Designing a minibinder for a cytochrome oxidase copper A domain

The target is a bacterial protein containing the copper A binding domain of cytochrome oxidase subunit II.

Target sequence: MSKDPNATLKQEDTKVVRTGNKVEIWMTVIRSHFYPEQVKVKKGDHVIWHLTSLERARDATHGFALSGYNINLSIEPGKTETIEFDATQAGTYTYFCTEFCSALHLEMLGYFLVEP

The site spans strands and loops around target residues Ala65 to Ser74 and Thr94 to Leu109. A 93-residue minibinder faces it with helix 1 and helix 4.

Starting binder: SERERAVRQLVLHLEHQAFLVRNAGGDPRAVRRFRAFARRFERARRSKRGVVRLLRELRRYLGRVRVTGANARYVKRMLQKYVREFLRWLAQN

All structures and binding outcomes here come from computation, not experiment. Each candidate makes swaps in the binder and is compared with the current lead, initially the starting design. Swaps made together share their outcome.

1. What does Arg5Lys/Lys81Leu do? Prediction: it diminishes binding. Lys5 settles against target Glu107, which arginine only grazed, but Leu81 cannot keep lysine's salt bridge to target Glu99. Losing that charge pair is a plausible cost.

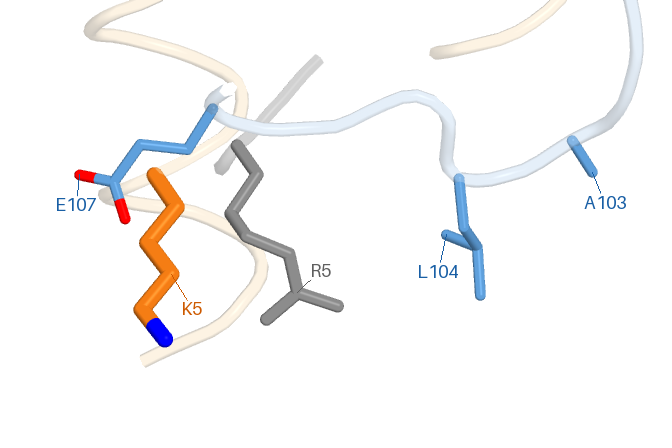
Arg5Lys beside target Ala103, Leu104 and Glu107, with the old side chain gray, the new one orange and target residues blue. These views use one predicted model apiece and draw its polar contacts as dashes; the text follows the consensus of the predictions, so the two can differ.

2. How does His16Thr/Glu85Asp fare? Prediction: binding falls sharply, and no reliable complex emerges. His16 lay against target Ala65 and Phe96 and hydrogen-bonded to target Asn72 and the Ile71 backbone. Threonine is probably too short for this, though Asp85 also shortens a side chain touching target Phe100.

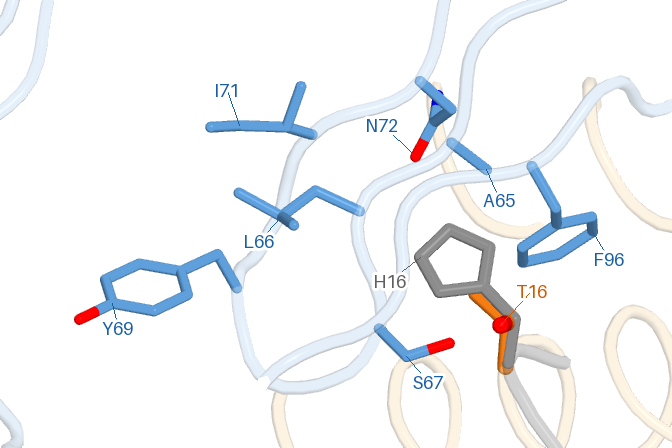
His16Thr, overlaid on the lead's pose, near target Ala65, Ile71, Asn72 and Phe96.

3. What follows from Asn23Asp/Phe86Ala? Prediction: binding is diminished. Asp23 gains a hydrogen bond to target Asn70, while Ala86 loses touch with target Phe100. The missing aromatic contact may outweigh the new bond.

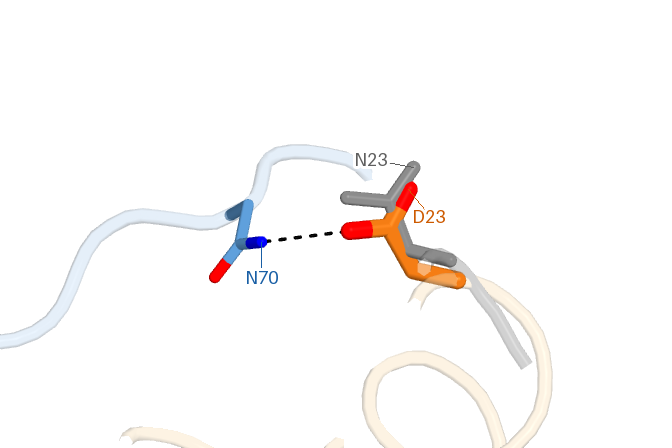
Asn23Asp beside target Asn70.

4. What about Arg5Tyr/Arg8Lys? Prediction: binding stays about level, so the lead is unchanged. Tyr5 rests on target Leu106, and Lys8 preserves arginine's salt bridge to target Glu107. Either positive side chain seems to serve here.

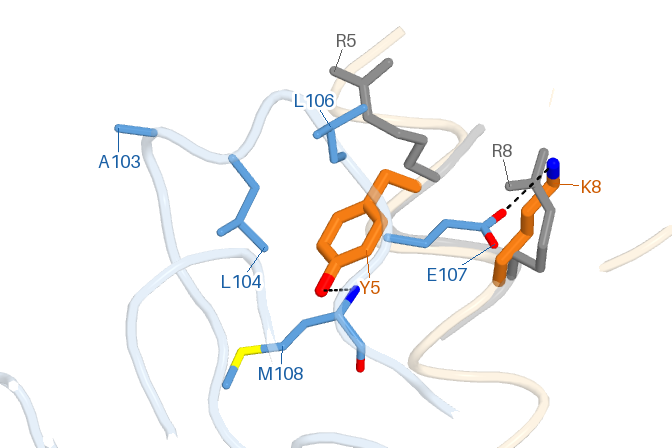
Arg5Tyr/Arg8Lys near target Leu104, Leu106 and Glu107.

5. What does Met78Ala/Glu85Leu bring? Prediction: it diminishes binding. Leu85 still touches target Phe100 and removes a negative charge near target Glu99, which looks favorable. However, Ala78 gives up methionine's faint contacts with target Ser74, Thr98 and Glu99, perhaps leaving a gap.

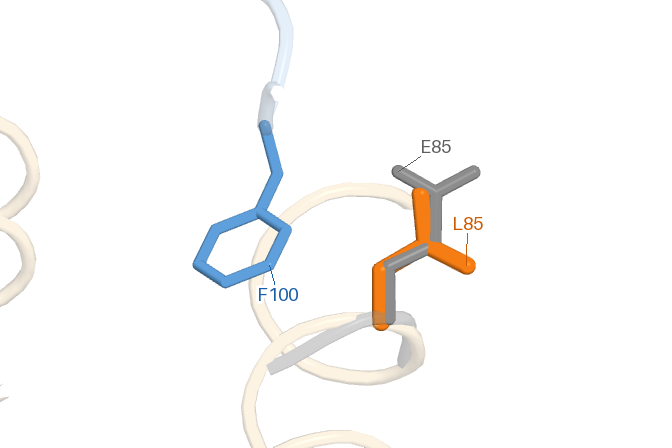
Glu85Leu beside target Phe100.

6. How does Phe19Val/Asn23Thr/Asn71Tyr perform? Prediction: binding is greatly diminished, with no dependable pose. Phe19 covered target Gly68 and Tyr69, and binder Asn71 hydrogen-bonded to target Asn70, which Asn23 only brushed. Valine may cover too little, and tyrosine may crowd that polar contact.

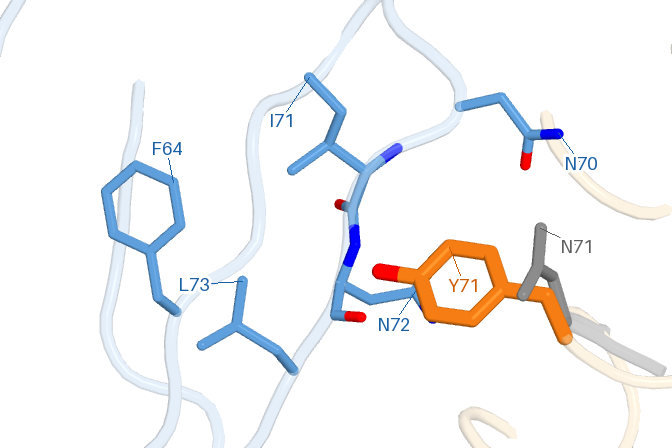
Asn71Tyr, overlaid on the lead's pose, near target Asn70, Ile71 and Asn72.

7. What comes of Glu2Met/Val75Leu? Prediction: it boosts binding and becomes the current lead. Both positions keep their partners, target Leu104 and Asn72 respectively, but uncharged methionine probably suits a leucine better than glutamate does. Nearby in helix 4, Met78 now leans on target Thr98 and Asn71 bonds to the target Asn70 backbone.

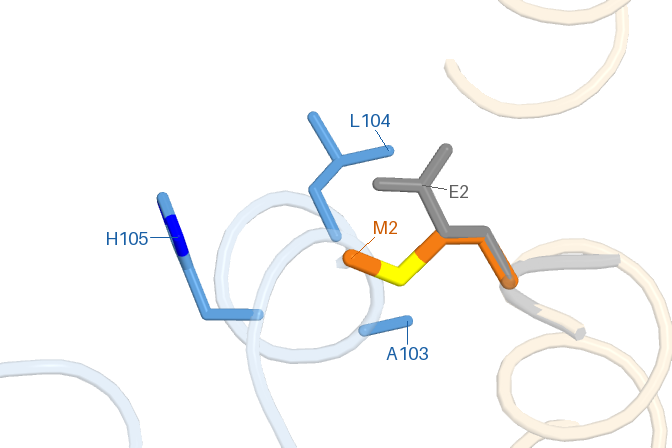
Glu2Met beside target Ala103, Leu104 and His105.

8. And Met2Glu/His13Asn/Leu20Val? Prediction: binding is diminished. Glu2 returns a charge beside target Leu104. Asn13 still touches target Phe96 and Thr98 but lacks histidine's bond to the latter's backbone, and Val20 hardly reaches target Asn70. Smaller, or more polar, side chains may fit these surfaces less snugly.

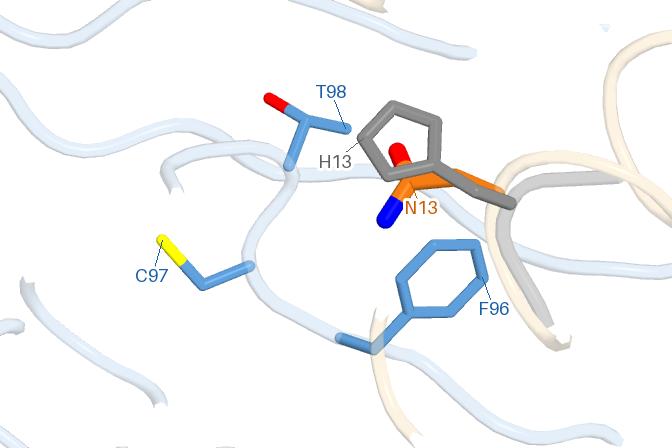
His13Asn beside target Phe96, Cys97 and Thr98.

9. What happens with Met2Gln/Leu12Ser/Leu75Gln? Prediction: binding drops steeply, and the model finds no convincing arrangement. Every swap turns a nonpolar side chain polar. Serine in particular seems a poor substitute for Leu12, which sat against target Thr94 and Phe96.

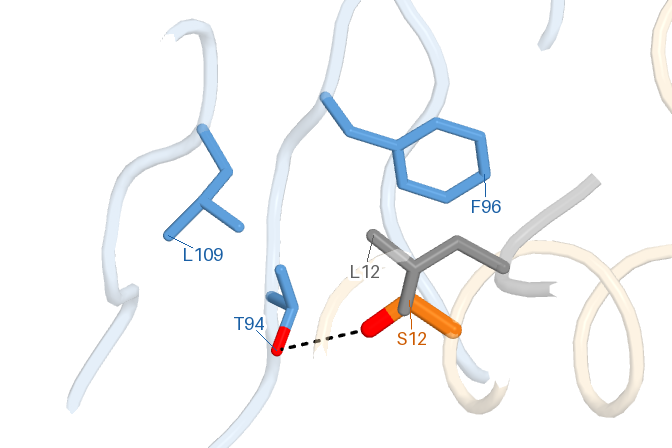
Leu12Ser near target Thr94, Phe96 and Leu109.

10. Where does Phe19Ile/Tyr74Trp/Phe86Met lead? Prediction: to greatly diminished binding and an uncertain pose. The rings that met target Gly68, Tyr69 and Phe100 are gone. Tryptophan may also be too bulky where Tyr74 touched target Leu73 and hydrogen-bonded to target Ser74.

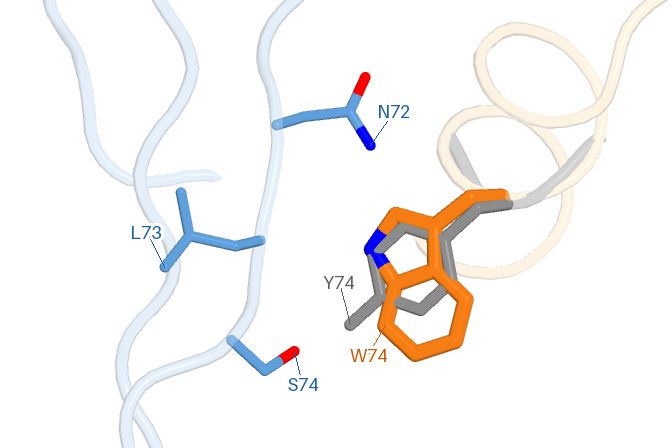
Tyr74Trp, overlaid on the lead's pose, near target Asn72, Leu73 and Ser74.

11. What is the effect of Gln9Arg/Leu12Met? Prediction: it diminishes binding. Met12 keeps leucine's partners. Arg9 trades glutamine's hydrogen bond to the target Cys97 backbone for backbone bonds at target Leu106 and Met108, suggesting that the original bond is the more useful.

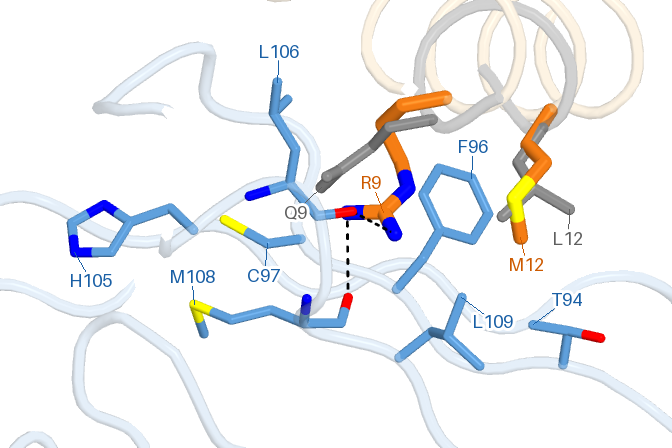
Gln9Arg/Leu12Met near target Phe96, Cys97, Leu106 and Met108.

12. How does Gln9Tyr/Phe86Tyr compare? Prediction: binding is strongly diminished. Tyr9 makes fresh contacts with target His105, Leu106, Met108 and Leu109 but abandons Cys97, and Tyr86 no longer holds target Phe100. The new contacts apparently cannot replace those lost.

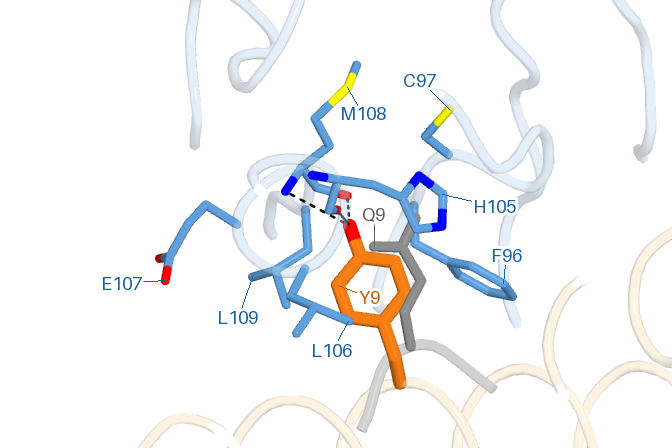
Gln9Tyr near target Cys97, His105, Leu106, Met108 and Leu109.

13. What about Gln9Val/Leu20Trp? Prediction: a large loss of binding, with no trustworthy complex. Valine's side chain cannot hydrogen-bond to target Cys97, and tryptophan may overfill the space where Leu20 met target Asn70.

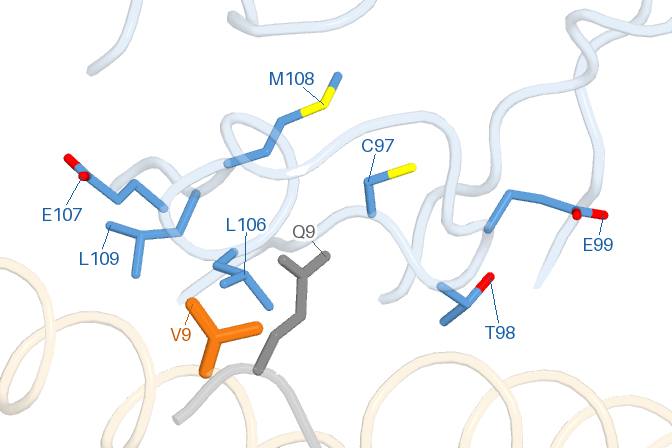
Gln9Val near target Cys97, Thr98 and Glu99.

14. What does Leu12Met/Leu75Ile/Glu85Gln yield? Prediction: it greatly diminishes binding. All keep their partners, and Met12 also reaches target Leu109. Binder Asn71 loses its bond to the target Asn70 backbone and Tyr74 slips off target Leu73, but these changes hardly explain so large a drop.

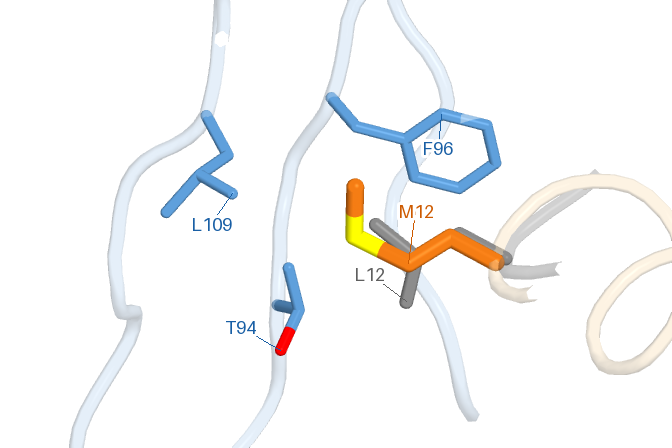
Leu12Met beside target Thr94, Phe96 and Leu109.

15. How does Met2Leu/Lys81Met turn out? Prediction: binding is much diminished. Leu2 still touches target Leu104, whereas neutral Met81 forfeits the salt bridge to target Glu99. As with Leu81, the missing positive charge is the likely problem.

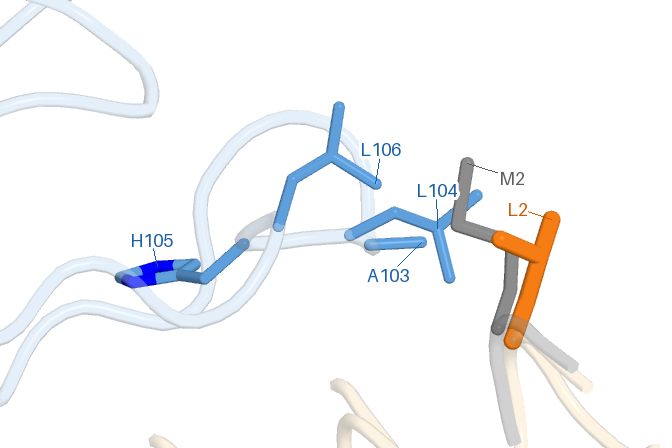
Met2Leu beside target Ala103, Leu104, His105 and Leu106.

16. What results from Arg8Lys/Tyr82Gln? Prediction: binding weakens greatly. This time Lys8 misses the salt bridge to target Glu107, and Gln82 keeps target Phe100 but loses Glu99. Since Lys8 was tolerated earlier, suspicion falls on removing the ring at 82.

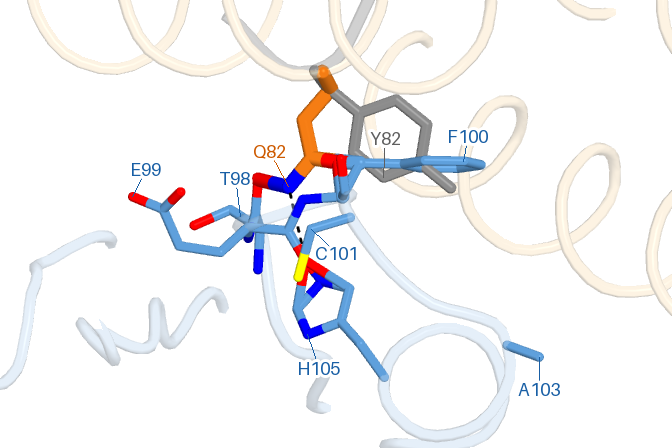
Tyr82Gln near target Thr98, Glu99 and Phe100.

17. What does His13Met/Ala24Ser/Tyr82Phe do? Prediction: binding is boosted, and this candidate takes over as the current lead. Met13 stays on target Phe96 and Thr98 without histidine's backbone bond, Phe82 stays on target Glu99 and Phe100, and position 24 remains out of contact. Less polar side chains may suit these patches, so Asn13 probably lacked nonpolar bulk more than a hydrogen bond.

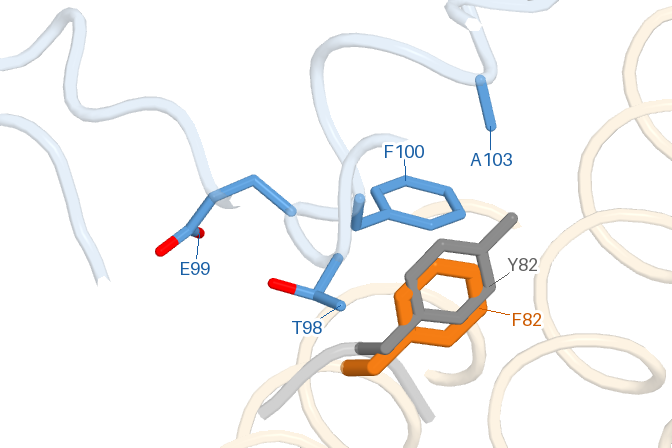
Tyr82Phe beside target Thr98, Glu99 and Phe100.

18. How does Ala6Ser/Phe19Tyr/Tyr74Leu fare? Prediction: it boosts binding and becomes the current lead. Ser6 keeps alanine's contact with target Phe100. Tyr19 retains a ring over target Gly68 and Tyr69 and adds a hydrogen bond to the Gly68 backbone, a plausible gain. Leu74 keeps target Leu73 but drops Asn72 and the bonds to Ser74, which therefore seem dispensable.

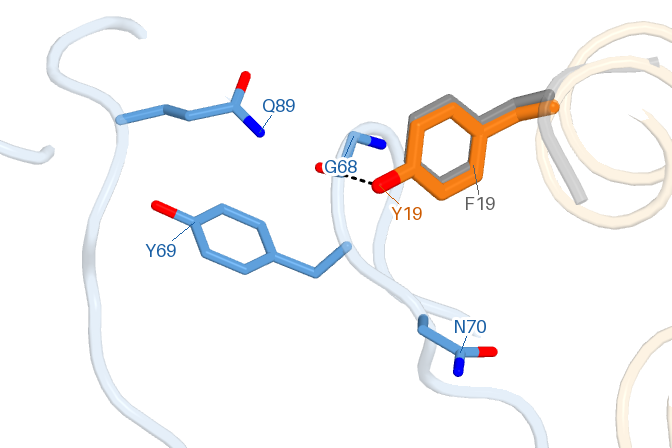
Phe19Tyr beside target Gly68, Tyr69 and Asn70.

Candidate 18 is the best design overall. It carries Glu2Met/Ala6Ser/His13Met/Phe19Tyr/Ala24Ser/Tyr74Leu/Val75Leu/Tyr82Phe and is predicted to bind far better than the start, with a confidently modelled interface.

Final binder: SMRERSVRQLVLMLEHQAYLVRNSGGDPRAVRRFRAFARRFERARRSKRGVVRLLRELRRYLGRVRVTGANARLLKRMLQKFVREFLRWLAQN

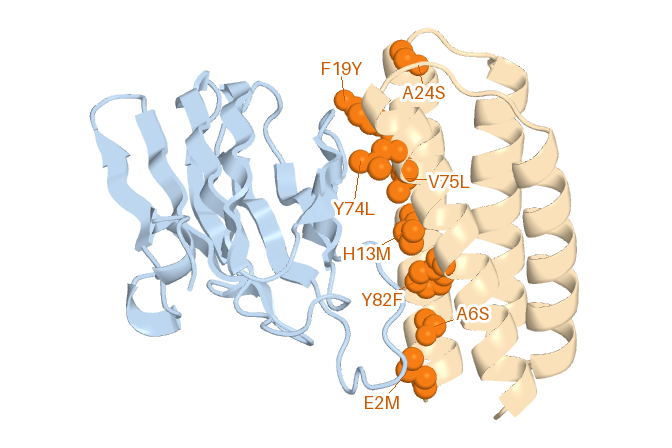
The final complex, with the target pale blue, the binder pale orange and side chains changed from the start as orange spheres.

What does this target want? Because swaps came in groups, preferences at single positions are inferences. The predictions favor nonpolar cover for the target's exposed rings: binder Leu12 and Met13 on Phe96, and Phe82 and Phe86 on Phe100, joined by Met2 and the untested Trp89. They favor positive side chains at binder 8 and 81, facing target Glu107 and Glu99. They also favor hydrogen bonds to the target backbone, from Gln9 to Cys97, His16 to Ile71, Tyr19 to Gly68 and Asn71 to Asn70. Leucines at binder 20, 74 and 75 suit the stretch from target Asn70 to Leu73.

The predictions weigh against removing the charge at binder 81, losing the rings at 19, 82 or 86, replacing Gln9, Leu12 or His16, and placing tryptophan at 20 or 74. Even Glu85, despite its like charge near target Glu99, is never replaced in a candidate with better predicted binding.